Engineer: The target is a HIT domain-containing protein: MDEWRSDRIGSALRGENPTVMARLPGAFAVIGDVQWLPGYCVLLVDREGVGSLTDLEPDERLQYLASMATLGGAVESACRTTDGGFRRLNFEILGNTDEFLHAHVWPRYDWEPAERVTKPVWLYPAEFWTLPSLRLGPQHDRLRSMITTELVRRGAAAVSH

The starting design is a 63-residue minibinder: MTIEEILAIFEDLEAQLKEAMDAGDMSATNRIMFEMGFFQEEVQKNYVPGFTKEDYERVKKWL

A model of the two together, with the target as the first chain:
Amino acid sequence: MDEWRSDRIGSALRGENPTVMARLPGAFAVIGDVQWLPGYCVLLVDREGVGSLTDLEPDERLQYLASMATLGGAVESACRTTDGGFRRLNFEILGNTDEFLHAHVWPRYDWEPAERVTKPVWLYPAEFWTLPSLRLGPQHDRLRSMITTELVRRGAAAVSH
Amino acid sequence: MTIEEILAIFEDLEAQLKEAMDAGDMSATNRIMFEMGFFQEEVQKNYVPGFTKEDYERVKKWL
């Protein structure tokens, strides 16, 4: 198992998390571990010991939410450009399993099955998160690069790997 | 569903994927990759438990 998967924030702080695309105020923008909804990204809080949004001071909380919106804009722009079926984003701050503050940015598409496209992503079969063919791979490098470019255009600091 | 039917579906999805990619149709490419993933999950959950060793060897490249 890659060490960064069990230490996502710590590895990001050390520059050792290969999924980090860019740094935003209070946060790291990372490409998601799975890409069966292409463009899935996560916003990690940029410090240890923060378990939820309300653990942040009010001004830091607003800063994190602004960074989430910036990531959303970058993801939407890149996904609309590459896939005419792009429908909308879903934003989620959960933290039930991985108990650090992170936000999910899920692109949703009109080509998703009709019975699922109107439902939360978490209603997809649990096995979707573990199938090797659905994981982030080299075939997603172009979309990742486009999202990174959009992030930089919106003021983020790109992280080289 | 028989192993032969499963293999035929995987081979057809691969052919469709190649055709979409060659055409530069990213929406179709993304849709087909999603469909392949959904079918892979179905096969893993509903068919692999009943496979012989030979059946599994024939399909494992997609799993």
């Amino acid at each position: 198992m890659d060490e960064w998967r069990s230490d996502r924030i710590g590895s990001a702080l050390r520059g050792e998390n290969p999924t980090v695309m860019a740094r935003l105020p209070g946060a790291f923008a990372v490409i998601g571990d799975v890409q069966w909804l292409p463009g899935y990204c996560v916003l990690l809080v940029d410090r240890e010991g923060v378990g939820s949004l309300t653990d942040l001071e009010p001004d830091e909380r607003l800063q994190y939410l602004a960074s989430m919106a910036t990531l959303g804009g970058a993801v939407e722009s890149a996904c609309r450009t590459t896939d005419g079926g792009f429908r909308r984003l879903n934003f989620e701050i959960l933290g039930n399993t991985d108990e650090f503050l992170h936000a999910h940015v899920w692109p949703r598409y009109d080509w998703e099955p009709a019975e699922r496209v109107t439902k939360p992503v978490w209603l997809y079969p649990a096995e979707f998160w573990t199938l090797p063919s659905l994981r982030l791979g080299p075939q997603h490098d172009r979309l990742r690069s486009m999202i990174t470019t959009e992030l930089v255009r919106r003021g983020a600091a790109a992280v080289s790997h | 569903m028989t192993i032969e039917e499963i293999l035929a579906i995987f081979e057809d999805l691969e052919a469709q994927l190649k055709e979409a990619m060659d055409a530069g149709d990213m929406s179709a490419t993304n849709r087909i990759m999603f469909e392949m993933g959904f079918f892979q999950e179905e096969v893993q959950k509903n068919y692999v438990p009943g496979f012989t060793k030979e059946d599994y060897e024939r399909v494992k490249k997609w799993l």

Where do they meet?

Analyst: The binder's second helix lies across target loops and short helices. Binder F34 and F38 cover a largely aromatic patch that includes target W36, W111, Y124 and F128. On either side, binder S27 and N30 hydrogen-bond to target D83, and binder Q40 to target S133. All structures and binding outcomes here are computed, not measured.

Engineer: With the starting design as the current lead, what does M26Q+N30W+F34Y do?

Analyst: It gives a large predicted loss. Originally, M26 grazes target T82, N30 bonds to target D83, and F34 sits among the aromatics. The variant has no reliable placement, so no single mutation can be blamed.

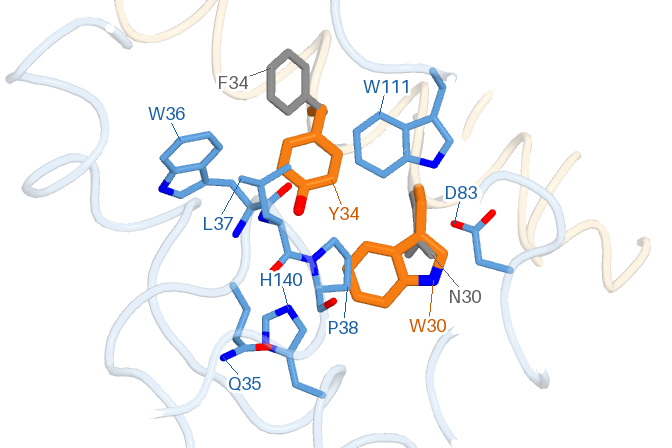
N30W and F34Y overlaid on the earlier pose near target W36, D83 and W111, with old side chains gray, new ones orange and target residues blue. Dashes in these pictures mark polar contacts in a single prediction; the description keeps to bonds found in a majority of the models.

Engineer: What about N30R?

Analyst: It is a far poorer predicted binder. Asparagine rests against target P38 and W111 while bonding to D83. Arginine could complement that aspartate's charge, but no dependable pose emerges, suggesting that fit matters more here.

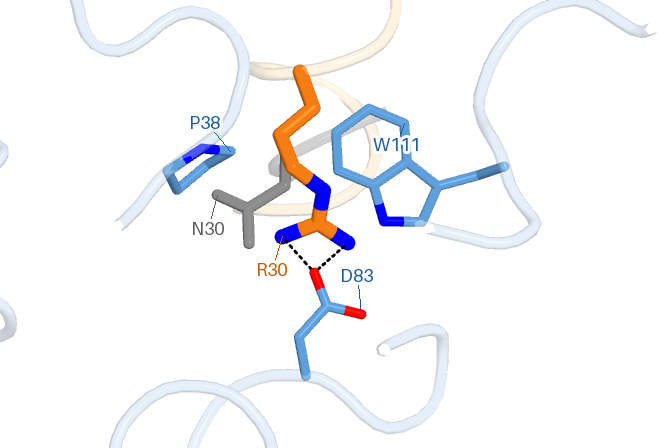
N30R beside target P38, D83 and W111.

Engineer: And N30L+Q44V+L63H?

Analyst: The predicted effect is strongly negative. Binder Q44 and L63 only brush target L131 and P132, while leucine cannot make N30's hydrogen bond. That is a plausible cause, but the mutations are not separated and the new contacts are uncertain.

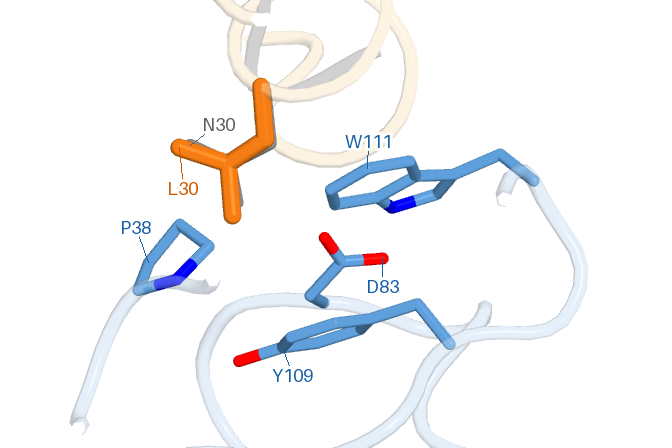
N30L overlaid on the earlier pose near target P38, D83 and W111.

Engineer: How does N30E fare?

Analyst: It is expected to reduce affinity sharply. The geometry is unresolved, but replacing a neutral hydrogen-bond donor with a longer, negative side chain probably repels target D83.

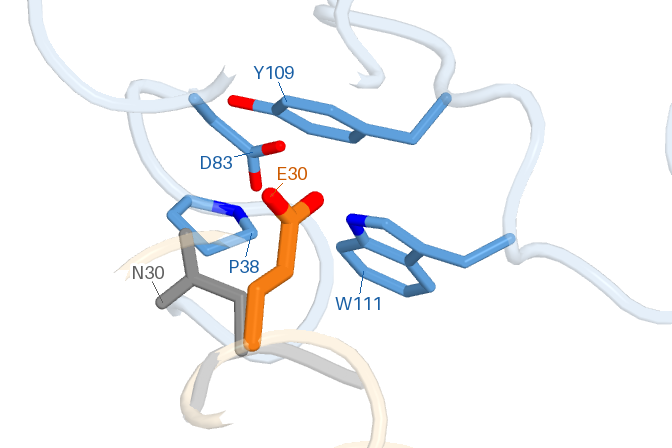
N30E superimposed on the earlier pose beside target P38, D83 and W111.

Engineer: What happens with G37V?

Analyst: The design is much less likely to bind, by the model. This second-helix glycine lightly touches target F128, L131 and L134. Valine yields no trustworthy pose, perhaps because its branched side chain keeps the helix from approaching closely.

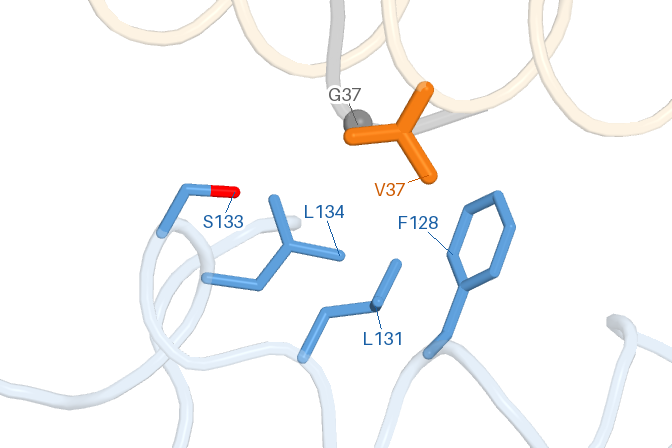
G37V near target F128, L131 and L134.

Engineer: And S27R?

Analyst: A large predicted loss follows. Serine's small hydroxyl bonds to target D83, whereas the arginine design cannot be placed with confidence. An opposite charge apparently cannot replace that short-range contact.

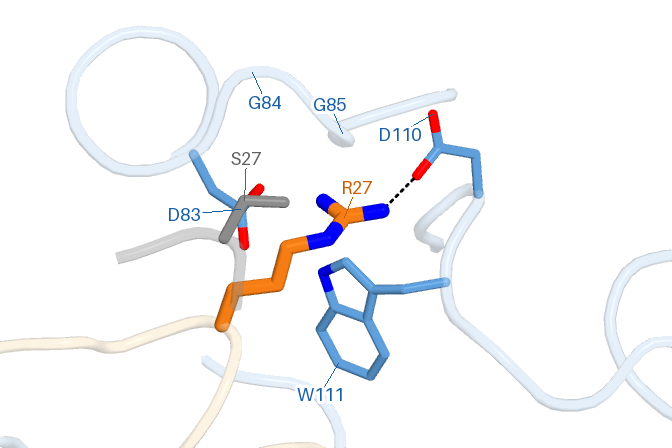
S27R beside target D83, G84 and G85.

Engineer: What does N30H+F34A+F38E do?

Analyst: It makes a much poorer predicted binder, with no settled pose. It alters a partner of target D83, removes the ring against target W36 and W111, and puts a charge where F38 meets target P125 and F128. Any of these could contribute.

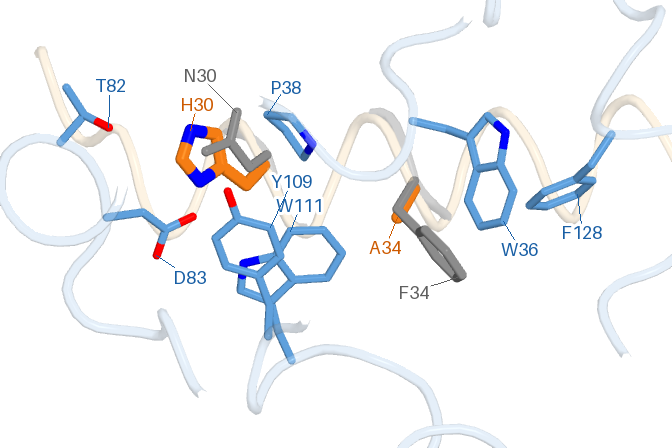
N30H and F34A overlaid on the earlier pose near target W36, D83, W111 and F128.

Engineer: How about E41F?

Analyst: Predicted binding is essentially unchanged, so the current lead stays. Phenylalanine keeps glutamate's contacts with target P125, E127 and F128 and removes the like charge beside E127. However, binder F38 loses contact with target R116, which may offset any benefit.

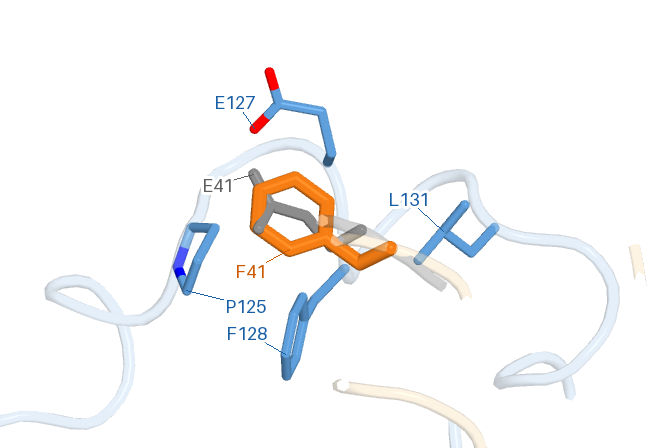
E41F against target P125, E127 and F128.

Engineer: And Q40K?

Analyst: The predicted effect is negative. Glutamine hydrogen-bonds to target S133, and the lysine design has no reliable pose. Its longer, charged side chain may not reproduce the amide's geometry.

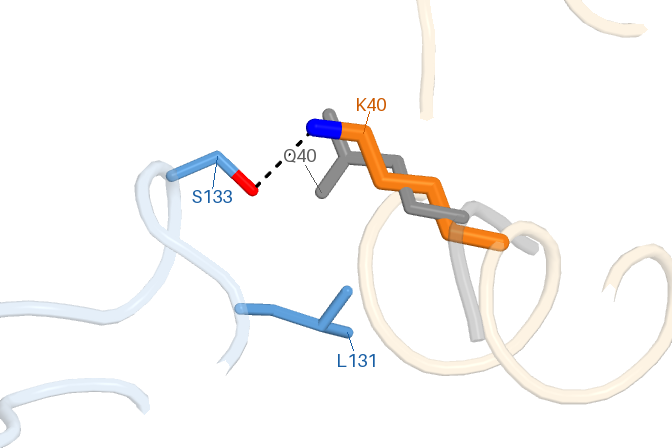
Q40K near target L131 and S133.

Engineer: What about N30W alone?

Analyst: It is a predicted loss, though milder than with M26Q+N30W+F34Y. Its contacts are uncertain, but a bulky indole probably cannot match asparagine's fit among target P38, D83 and W111.

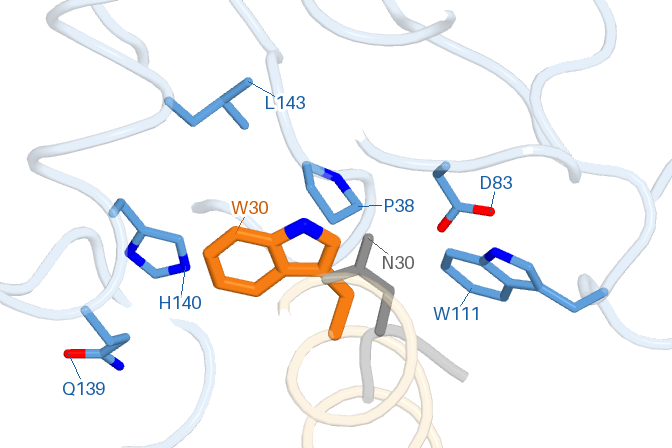
N30W beside target P38, D83 and W111.

Engineer: How does S27A+N30E+F38L fare?

Analyst: It is expected to reduce affinity greatly. Both side-chain donors to target D83 disappear, as does the ring against target P125 and F128, and no clear pose remains. N30E alone already gives a large loss, so this says little about the other two.

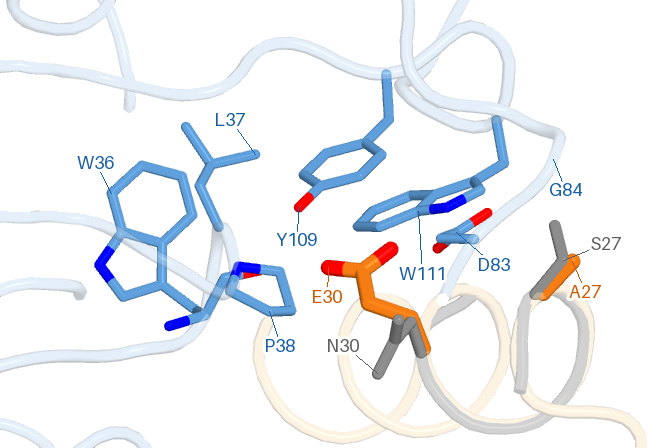
S27A and N30E overlaid on the earlier pose near target P38, D83 and W111.

Engineer: And R31L+E41P+K45T?

Analyst: By the model, it is far less likely to bind. In the current lead, R31 lies against target W111, while E41 and, faintly, K45 touch target E127. Proline may distort the second helix, but without a dependable pose or separate mutations, the cause stays open.

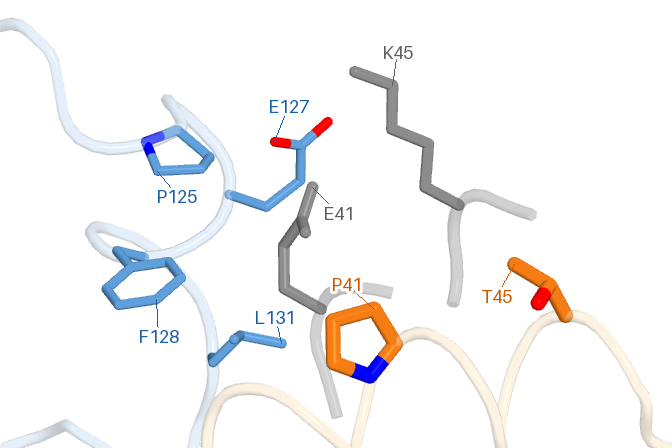
E41P and K45T near target P125, E127 and F128.

Engineer: What does E41R do?

Analyst: It is a poorer predicted binder. Arginine retains the contacts with target P125, E127 and F128 and turns the like-charge pairing with E127 into a salt bridge. These contacts look favorable and do not explain the loss.

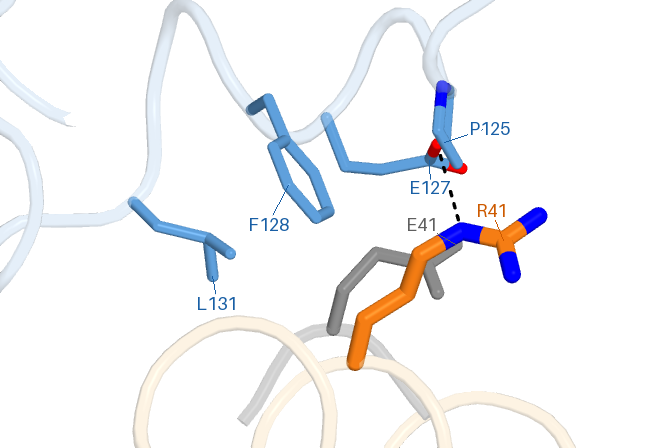
E41R against target P125, E127 and F128.

Engineer: And R31M?

Analyst: The predicted loss is large. Arginine lies against target W111, and methionine leaves the binder's placement uncertain. A greasy chain seems insufficient, perhaps because a positive charge suits the tryptophan ring.

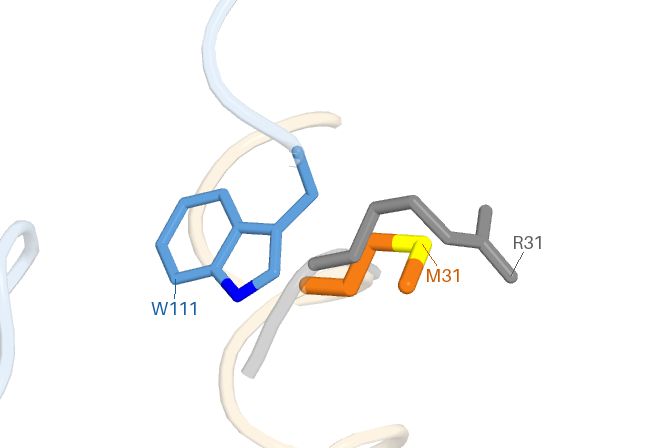
R31M beside target W111.

Engineer: What about M33R?

Analyst: It gives a predicted gain and becomes the current lead. Methionine, on the second helix, only skims target L134, Q139 and H140, whereas arginine settles against Q139. A long polar side chain may suit this polar edge better.

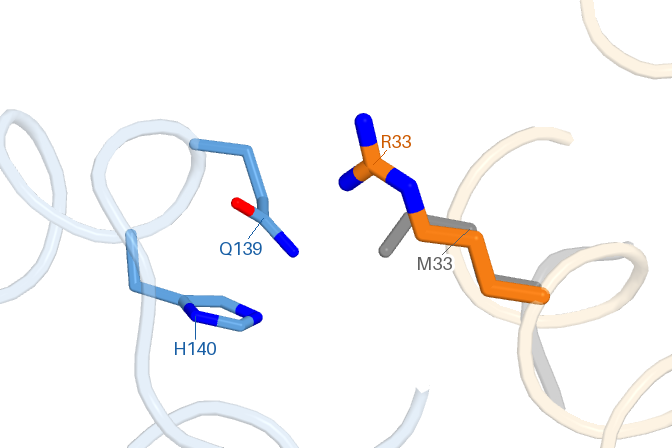
M33R near target Q139 and H140.

Engineer: How does F34L fare?

Analyst: It is a far better predicted binder, and F34L joins M33R in the current lead. Leucine keeps the contacts with target W36, W111, Y124 and F128 but drops P113. A smaller hydrophobic group may nest more easily among those rings, though the contacts alone do not explain so large a gain.

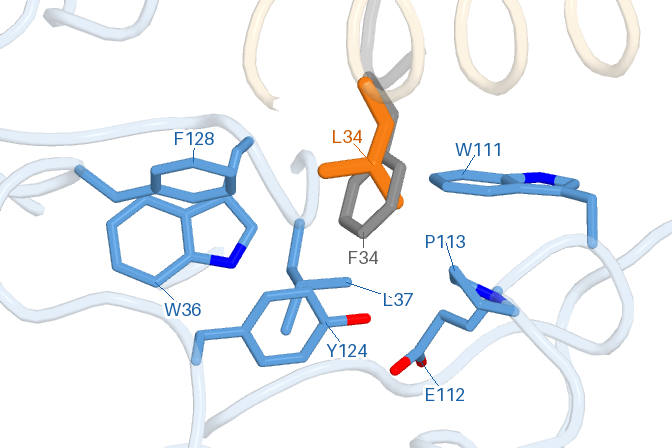
F34L among target W36, W111, Y124 and F128.

Engineer: And L34R?

Analyst: The predicted effect is strongly negative. Leucine's contacts with the target aromatics give way to an unresolved pose, probably because burying a long, charged side chain there is costly.

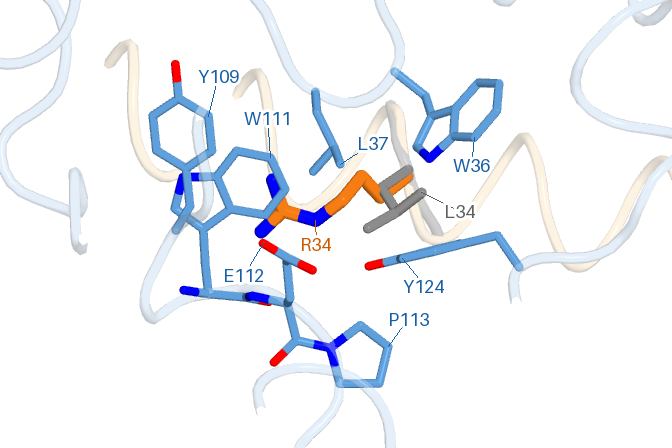
L34R overlaid on the earlier pose near target W36, W111 and Y124.

Engineer: What does I32T+M36R+W62Y do?

Analyst: It is expected to enhance affinity, and all three are kept. Binder position 36 goes from no steady contact to grazing target S133. Position 32, also in the second helix, and position 62, in the third, make no lasting target contact before or after. The contacts hardly explain the gain, and no single mutation earns the credit.

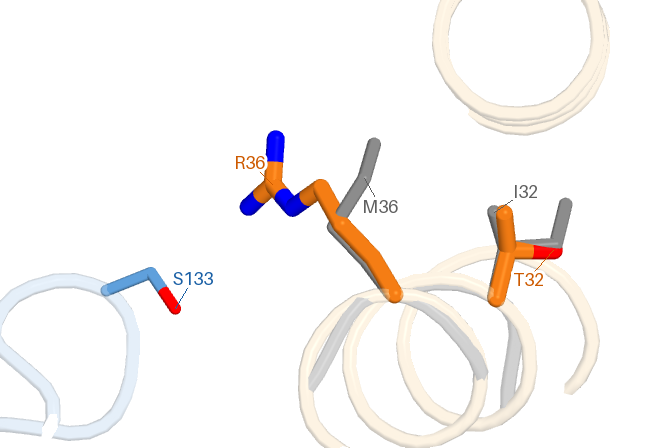
M36R and I32T with target S133.

Engineer: Which design is best overall?

Analyst: The one carrying I32T+M33R+F34L+M36R+W62Y, a far better predicted binder than the start, with a confidently modelled interface: MTIEEILAIFEDLEAQLKEAMDAGDMSATNRTRLERGFFQEEVQKNYVPGFTKEDYERVKKYL

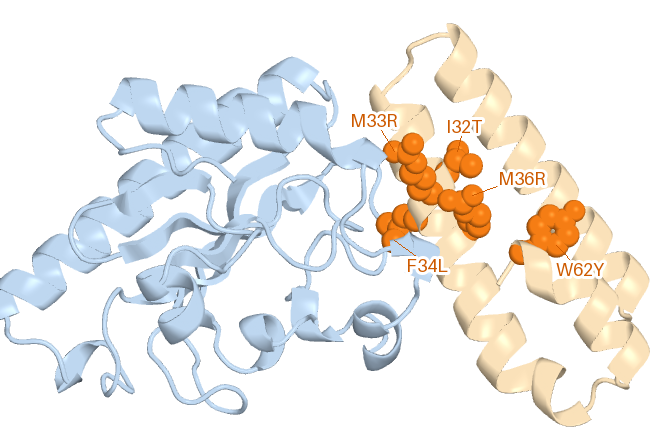
The final complex, with the target pale blue, the binder pale orange and side chains that differ from the start as orange spheres.

Engineer: What does this target want from a binder?

Analyst: The predictions favor a helix with a hydrophobic center and polar flanks. At binder position 34, leucine suits the target's aromatic patch better than phenylalanine. F38 covers neighboring target P113, R116, Y124, P125 and F128, though it is never mutated alone. On the flanks, they favor small polar S27 and N30 for target D83, R31 against target W111, R33 against target Q139, and Q40 for target S133.

They argue against larger or charged replacements at binder positions 27 and 30, methionine at 31, arginine at 34, valine in place of G37, and lysine at 40. Position 41 accepts glutamate or phenylalanine but fares worse with arginine. Beside target D83 and E127, the predictions favor preserving the existing fit over adding an opposite charge.